Q: The site on this target includes just one arginine, close to the end of the chain, and a positive charge there invites a negative partner. The target is a DUF1311 domain-containing protein from *Acinetobacter stercoris*, and the binder is a 94-residue minibinder. What does the starting design offer that arginine, and what else holds the two together?
Target sequence: MAFCAVLSLFNTAYADSICDQIEELAGKIMFERQSGLPLNEAIKQSEIIKEKAQEISETNPQSSKMGLFVAKLSYDLTQEAYRQPFYDGENGKNLAVEKYRQDAKFMCMQDRSKE
Starting binder sequence: NEEEEEEEEEEEEKEEAKEEIGEKAEEFVEVLEGEDEEEDEEELEEKEEEFLELFKEYSSKYFPTEEDIFALALFLLWKTGNALVLVIIFDALQ

Here is the predicted structure of the unmutated complex.
């Protein structure tokens, strides 16, 4: 039972709300890449958010700023995912998703600790 | 101690609120993205209103900071996969 207790402590270490969401978003993005989604389709959601944020920049500047930040984050996560290798086998695909999740969360945690 | 218990209760309520917002967002997106050519315009408006009412109430109560709203926006983008949800909440945030 000592092994289960260690896992509980390890899980508690991942309780950063923003970095947890970035990890989940990164996982979804890489999963879609490894499933064959082309890059031009993958970035459409980021482009929609960016266009709306630009449209409201003068009338709602606070929402515009947040929308641009979300769009840039989504876009950067997507572009980086498409720089990573594509794998034909399920084991390789699953490892790519998990590695990208961990890498994204790690980079998020580093950036937040620098503030 | 009492402060630690209160913080755990607040975090549980915040997590539950996030999940409720997410479920309403998914219900709205299913109607929005439906292939029903005879889509009920009243149903779409109803689902949008239900989502926005819940979002405004819970965001003000459980997600008061910009950081909270940012995390919630990322969650909604992940949960629904639909940027129009974010477009709608950005119009609702003043």
């Amino acid at each position: 039972m000592a092994f289960c207790a260690v896992l509980s402590l390890f899980n508690t270490a991942y309780a950063d709300s923003i970095c947890d969401q970035i990890e989940e978003l990164a996982g979804k993005i890489m999963f879609e890449r490894q499933s064959g989604l082309p890059l031009n389709e993958a970035i459409k959601q980021s482009e929609i958010i960016k266009e709306k944020a630009q449209e409201i920049s003068e009338t709602n500047p606070q929402s515009s700023k947040m929308g641009l930040f979300v769009a840039k984050l989504s876009y950067d996560l997507t572009q980086e995912a498409y720089r990573q290798p594509f794998y034909d086998g399920e084991n390789g695909k699953n490892l790519a998703v998990e590695k990208y999740r961990q890498d994204a969360k790690f980079m998020c945690m580093q950036d937040r600790s620098k503030e | 101690n009492e402060e630690e218990e209160e913080e755990e209760e607040e975090e549980e309520e915040k997590e539950e609120a996030k999940e409720e917002i997410g479920e309403k967002a998914e219900e709205f997106v299913e109607v929005l993205e439906g292939e029903d050519e005879e889509e009920d315009e009243e149903e779409l408006e109803e689902k949008e209103e239900e989502f926005l009412e819940l979002f405004k109430e819970y965001s003000s109560k459980y997600f008061p900071t910009e950081e909270d709203i940012f995390a919630l926006a990322l969650f909604l983008l992940w949960k629904t996969g639909n940027a129009l949800v974010l477009v709608i909440i950005f119009d609702a945030l003043q």

A: The arginine is R112 of the target, and the binder's E67 forms a salt bridge with it while also resting against the target's I18. All of this, poses and rankings alike, comes from a structure prediction model; no assay has measured any binding. Most of the modelled interface comes from binder helix 3. There, I69, F70, L74, F75, L77 and W78 cover a largely greasy surface that includes the target's L25, I49, M66, F69, V70 and L73. Helix 4 adds A83, whose backbone hydrogen-bonds to Q45, then L86, V87, F90 and D91, the last in a salt bridge with K52.

Q: Take A71W with F75I, both on helix 3. How does that variant compare with the parent?

A: It ranks far worse, so the parent stays. A71 only grazes the target's S17, I18 and Q21, while F75 sits against Q21. With both swaps in place, the model finds no dependable placement for either residue. Tryptophan may simply be too large for position 71, but the pair can't say which swap does the damage.

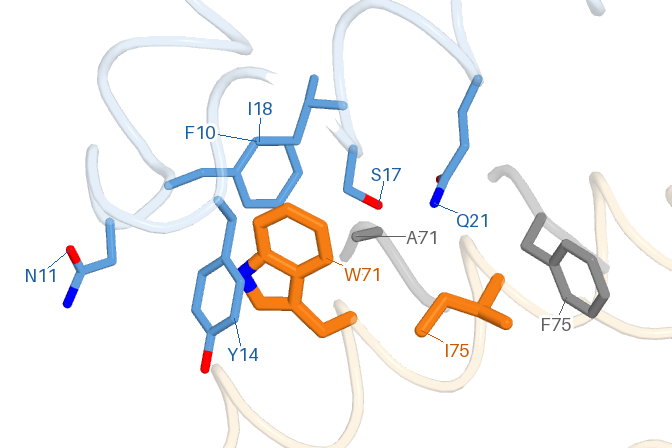
Close-up of A71W and F75I near target residues S17, I18 and Q21, with the old side chains in gray, the new ones in orange and the target in blue. Throughout, dashed lines are the polar contacts of just the one model drawn; the description keeps to bonds found in a majority of the models.

Q: Next, I69Y on helix 3 with F90L on helix 4?

A: This one ranks level with the parent, which is kept. Y69 still lies against the target's M66, as I69 does. F90 touches S63, M66 and G67, and its backbone hydrogen-bonds to N60; L90 keeps S63 and G67, picks up K52, and loses M66 and the hydrogen bond. Leucine is also hydrophobic, which probably helps it stand in for phenylalanine.

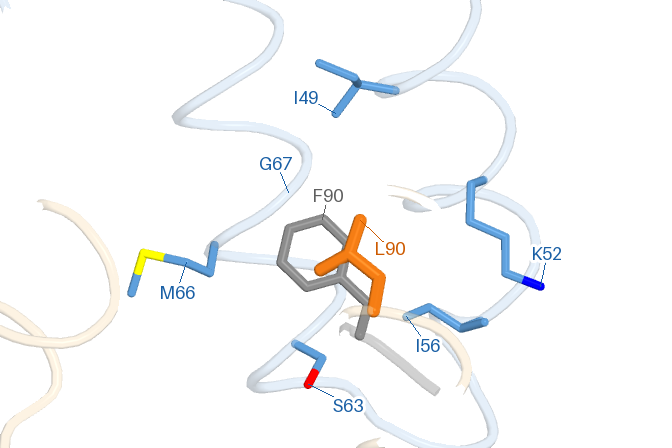
Close-up of F90L beside target residues K52, S63, M66 and G67.

Q: And A71P with F90Y?

A: The variant is computed to be strongly unfavorable, and the parent stands. Neither new residue gets a trustworthy position, so the light contacts of A71 and the broader ones of F90 can't be counted on. Proline tends to break helices, and position 71 is inside one, which is a likely reason. What F90Y contributes remains unknown.

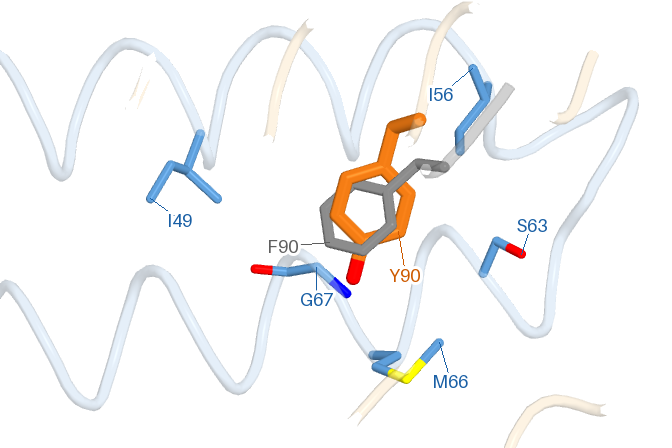
Close-up of F90Y beside target residues S63, M66 and G67.

Q: What about A71H with T80Y, where residue 80 is near the end of helix 3?

A: Together they are expected to hurt, and the parent is unchanged. Yet H71 makes fuller contact with S17, I18 and Q21 than alanine did, and Y80 brushes K28, where T80 had no steady partner. Nearby, F70 gains M66, while L74 trades V70 for I22. The contacts don't explain the drop; more touching at position 71 is evidently not enough here.

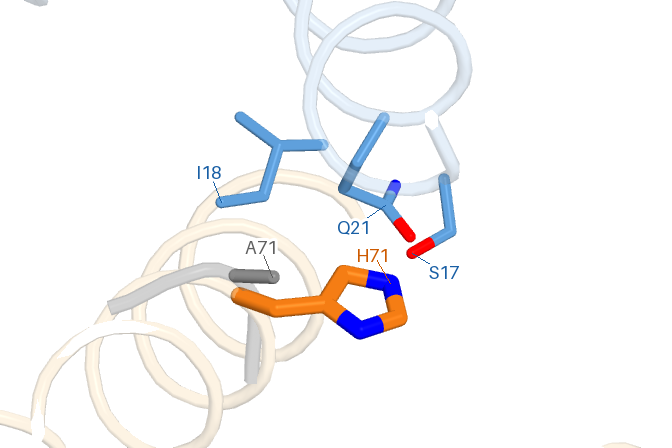
Close-up of A71H beside target residues S17, I18 and Q21.

Q: Now A71T with F75T, two threonines one helical turn apart?

A: This variant ranks better and becomes the new parent. T71 sits against I18, and T75 replaces the phenylalanine's contact with Q21 by a hydrogen bond to it. W78 also hydrogen-bonds to Q21, though it gives up K28, while F70 reaches M66 and F90 reaches K52. A small polar side chain plausibly suits the polar Q21 better than an aromatic ring does, but the two swaps share the credit.

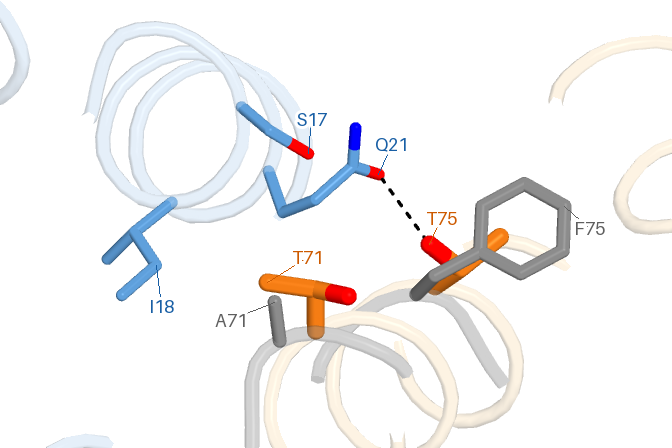
Close-up of A71T and F75T beside target residues S17, I18 and Q21.

Q: From that parent, E67Q with D91E: one acid neutralized, the other lengthened?

A: The pair ranks worse and is not carried forward. Q67 still rests on I18 but has lost the salt bridge with R112. E91 keeps its negative charge, yet it has no steady contact, so the bridge to K52 goes too, along with F90's contact with that lysine. Losing two charge pairs is a reasonable explanation, though not one that separates the swaps.

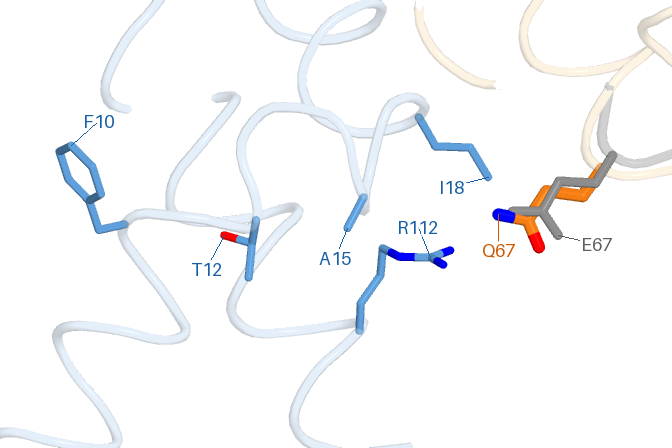
Close-up of E67Q beside target residues I18 and R112.

Q: E66R on helix 3 with A83S on helix 4?

A: The prediction falls a long way, and the parent holds. E66 hydrogen-bonds to the target's Q62 and lies against it; R66 merely skims it. S83, by contrast, keeps its backbone hydrogen bond to Q45 and its contacts with Q45, I48 and I49, and adds a side-chain hydrogen bond to Q45. F90 loses K52. These changes look too small to account for so large a drop.

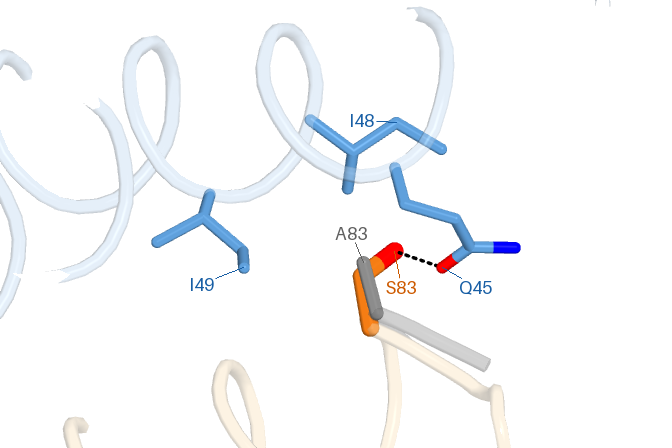
Close-up of A83S beside target residues Q45, I48 and I49.

Q: T71H with L77G, both on helix 3?

A: Far worse again, so the parent remains. T71 had been resting on I18, and L77 on L25 and I49, but neither replacement is placed with any certainty. Glycine has no side chain to fill a greasy spot and also loosens helices, so L77G is a plausible culprit. Histidine at 71 is a suspect as well, and the pair doesn't separate them.

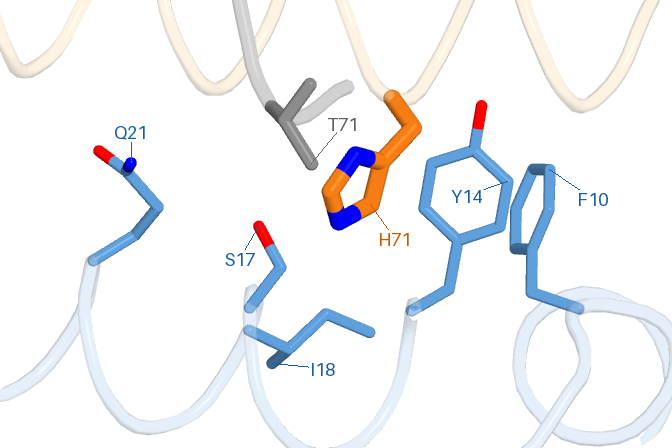
Close-up of T71H beside target residues S17, I18 and Q21.

Q: E67K with N82S, the second in the loop between helices 3 and 4?

A: That is computed to be very unfavorable, leaving the parent in place. K67 puts a positive charge near the positive R112, where E67 had an attractive pairing and a contact with I18. S82 grazes Q45 just as N82 did. The backbone of G81 gains a hydrogen bond to Q45, while F90 loses K52. Charge repulsion at R112 is the likeliest reason the contacts offer.

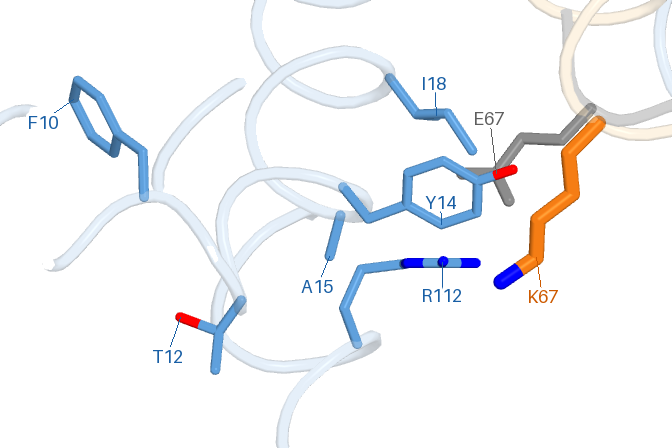
Close-up of E67K beside target residues I18 and R112.

Q: The same E67K, this time with I69V?

A: Worse than the parent once more, though by less, and it is dropped. Here K67 turns up against the target's Y14, and both the bridge to R112 and the contact with I18 are gone. V69 still covers M66, as I69 did. The lost charge pair fits the result, and two different partners now accompany E67K in lower-ranked variants.

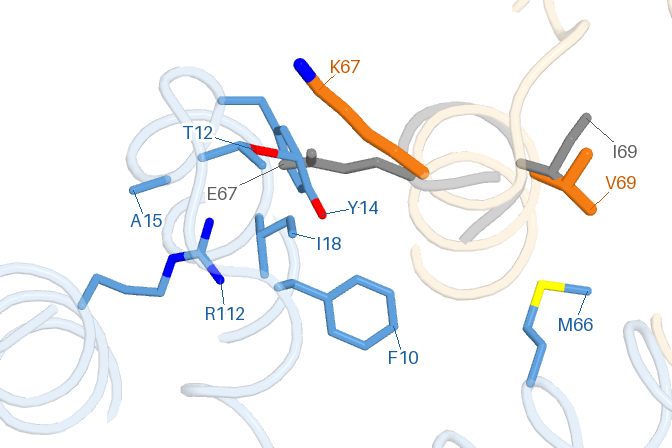
Close-up of E67K and I69V beside target residues Y14, I18, M66 and R112.

Q: E67D with F70I: a shorter acid, and a branched chain in place of a ring?

A: No real difference from the parent, which is kept. D67 stays on I18 but loses its bridge to R112. I70 holds on to M66 and F69 while giving up I18 and V70. In return, E66 forms a salt bridge with the target's K65 and touches M66. W78 swaps its hydrogen bond to Q21 for contact with K28, and F90 loses K52. One charge pair gained for one lost may be why the ranking holds.

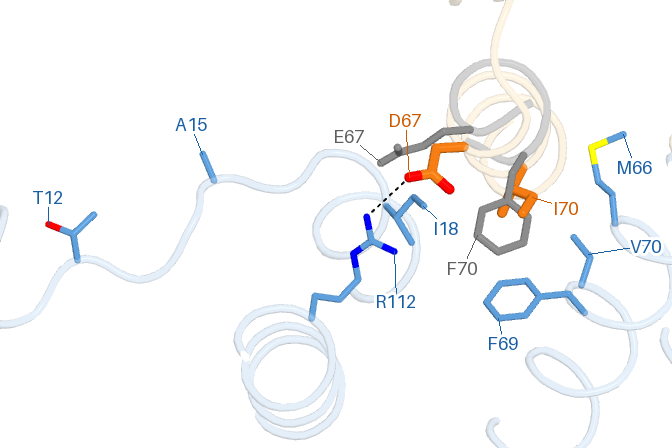
Close-up of E67D and F70I beside target residues I18, M66, F69, V70 and R112.

Q: L74F on helix 3 with D91K on helix 4?

A: This variant ranks far below the parent and goes no further. L74 had been nestled against Q21, V70 and L73, and D91 paired with K52; neither new residue settles anywhere reliable. Lysine facing K52 would swap attraction for repulsion, which probably hurts. Phenylalanine's extra bulk at 74 may matter too, but nothing here isolates it.

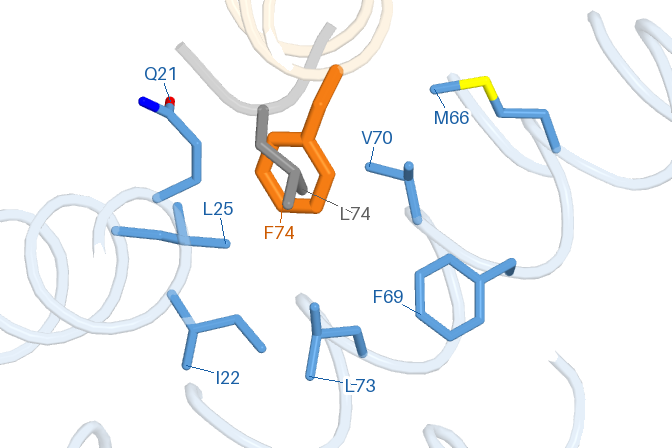
Close-up of L74F beside target residues Q21, V70 and L73.

Q: F70I comes back, now with A73M on helix 3?

A: The pair is expected to help, and it replaces the parent. A73 had no steady contact; M73 covers M66 and V70. I70 keeps M66 and F69 but lets go of I18 and V70, so the methionine takes over part of the phenylalanine's work. E66 gains a salt bridge with K65 and touches M66, and F90 reaches I56. A longer hydrophobic side chain at 73 is a sensible reason, though F70I may contribute.

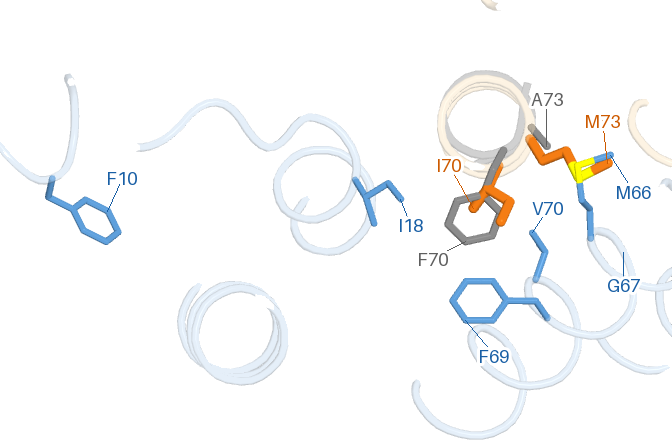
Close-up of F70I and A73M beside target residues I18, M66, F69 and V70.

Q: With methionine now at 73, what of M73V with A83F?

A: It ranks much worse, and the parent is retained. V73 keeps V70 but not M66. F83 stays on Q45 and I48 yet loses I49 and the backbone hydrogen bond to Q45. The E66–K65 bridge and F90's contact with I56 vanish as well. A large ring where alanine sat close to the target is probably part of the trouble, and the shorter valine may add to it.

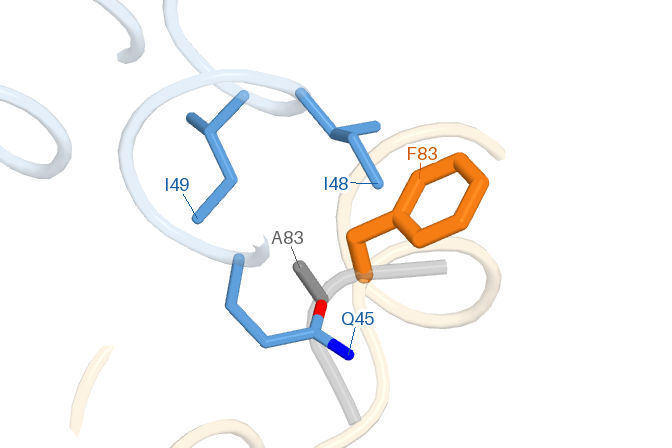
Close-up of A83F beside target residues Q45, I48 and I49.

Q: T75K with W78R, two positive charges on helix 3?

A: The ranking barely moves, so the parent stays. K75 lies against Q21 in place of T75's hydrogen bond. R78 loses the tryptophan's hydrogen bond to Q21 but still covers E24 and L25, and it adds K28, both by contact and through a backbone hydrogen bond. F90 gains S63, while E67 loses I18 and L77 loses L25. Arginine's long side chain may let it keep much of the tryptophan's coverage.

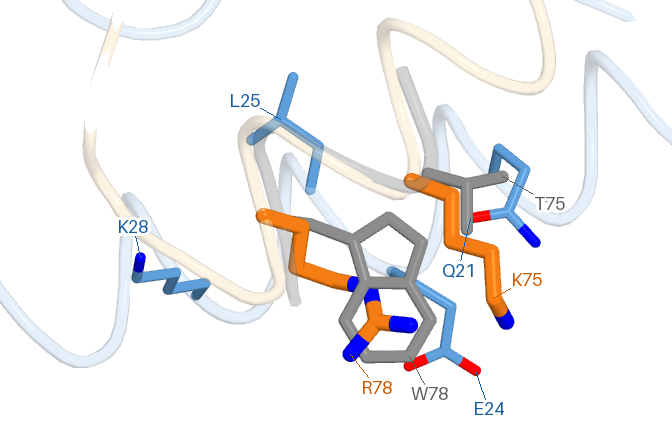
Close-up of T75K and W78R beside target residues Q21, E24, L25 and K28.

Q: E66D on helix 3, alongside a return of F90L?

A: Again about even, and the parent is kept. D66 gives up the bridge to K65 and instead hydrogen-bonds to Q62, still touching M66. L90 retains all of the phenylalanine's contacts, K52, I56 and G67, and adds S63. As before, one hydrophobic side chain seems able to replace the other at position 90.

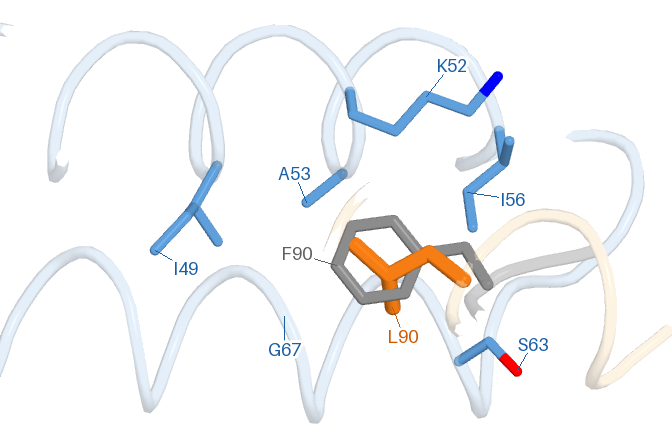
Close-up of F90L beside target residues K52, I56, S63 and G67.

Q: K18L, on the binder's helix 1, with T71Q?

A: Nothing much changes in the ranking, and the parent remains. K18 only skims S17 and Q21, and L18 loses even that. T71 is itself a light toucher of S17, I18 and Q21 in this parent; Q71 settles on S17. At the far end, Q94 gains N60. With so little contact at stake, a flat result is unsurprising.

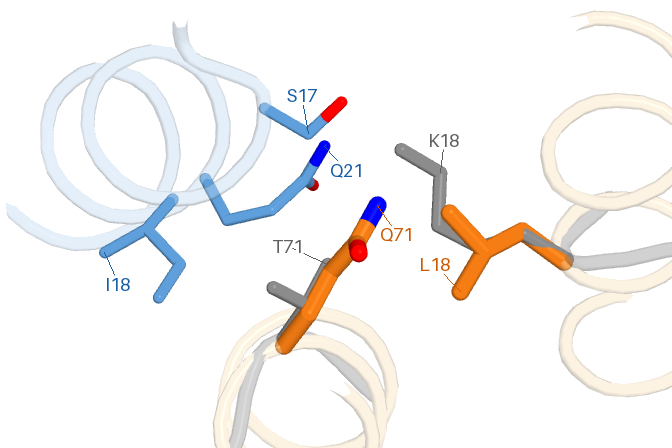
Close-up of K18L and T71Q beside target residues S17, I18 and Q21.

Q: L74D with L77R, putting charges on two helix 3 leucines?

A: The variant is computed to be highly unfavorable, and the parent stands. L74 sits against Q21, V70 and L73, and L77 against L25 and I49. After the swaps, the model has no trusted position for either residue. Charged side chains are poorly suited to such greasy surroundings, the likely reason, though the two effects can't be split.

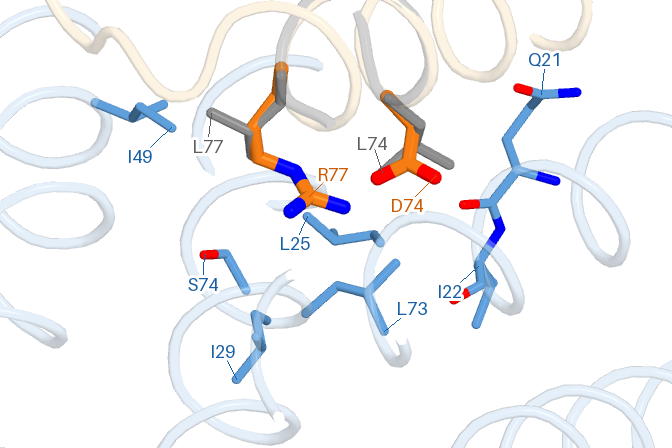
Close-up of L74D and L77R, laid onto the earlier design's pose, beside target residues Q21, L25, I49 and L73.

Q: N82L in the loop with D91F on helix 4?

A: This ranks worse, and the parent is kept. L82 grazes Q45 exactly as N82 does. F91 makes firmer contact with K52 than D91, which only brushes it in this parent. Elsewhere, the E66–K65 bridge disappears. Losing a negative charge beside a lysine may count for more than the added contact, but that is a tentative reading.

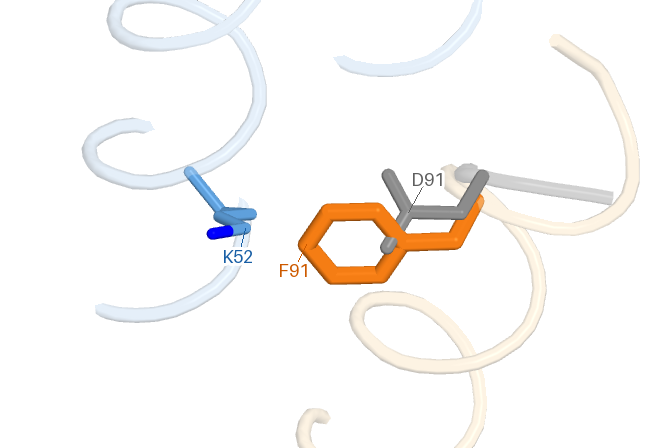
Close-up of D91F beside target residue K52.

Q: So which design comes out on top, and how does it differ from the start?

A: The best is the parent that carries F70I, A71T, A73M and F75T, and it ranks far better than the start. Its modelled interface is confident.
Best binder sequence: NEEEEEEEEEEEEKEEAKEEIGEKAEEFVEVLEGEDEEEDEEELEEKEEEFLELFKEYSSKYFPTEEDIITLMLTLLWKTGNALVLVIIFDALQ

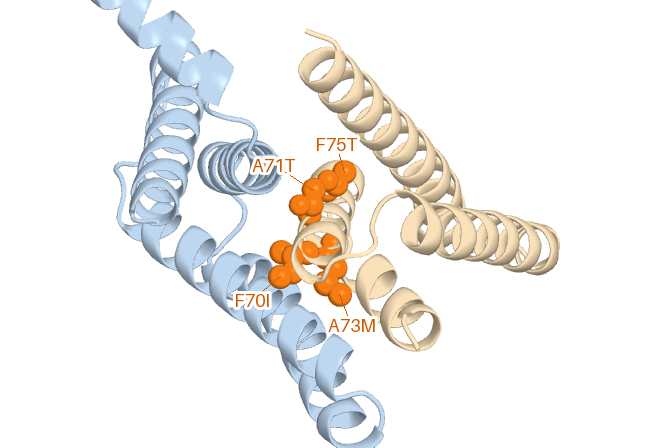
The whole complex, with the target in pale blue, the binder in pale orange, and the side chains that differ from the start as orange spheres.

Q: What, then, does this target want from a binder?

A: The predictions favor a greasy stripe along helix 3, edged with negative charge. L74 and L77 are its core, facing V70, L73, L25 and I49. Every variant that changes either ranks far worse, always with a second swap, so keeping leucine is the safer choice. I69 and I70 cover M66, and methionine at 73 adds to that cover.

Near R112, position 67 favors an acid. Glutamine and lysine both appear in lower-ranked variants, while aspartate breaks even alongside F70I. E67 is not ideally placed, since the target's D16 is also close by. An acid at 66 can pair with K65, and one at 91 suits K52, although even glutamate at 91 sits in a worse variant.

Position 71 seems to prefer something modest: threonine is in a better variant and glutamine holds level, whereas tryptophan, proline and histidine all come with losses. At 75, threonine answers Q21 with a hydrogen bond, though lysine is tolerated beside W78R. Position 78 calls for a long or broad side chain over E24 and L25.

On helix 4, A83 is best left small and close to Q45, I48 and I49, though even serine there sits in a far worse pair. Position 90 accepts phenylalanine or leucine. L86 and V87, against I49 and K52, were never varied, so their importance is untested.

What the predictions advise against is charge among the leucines, positive charge facing R112 or K52, and helix breakers in helix 3. Because every variant pairs two swaps, each of these lessons is a leaning, not a proof.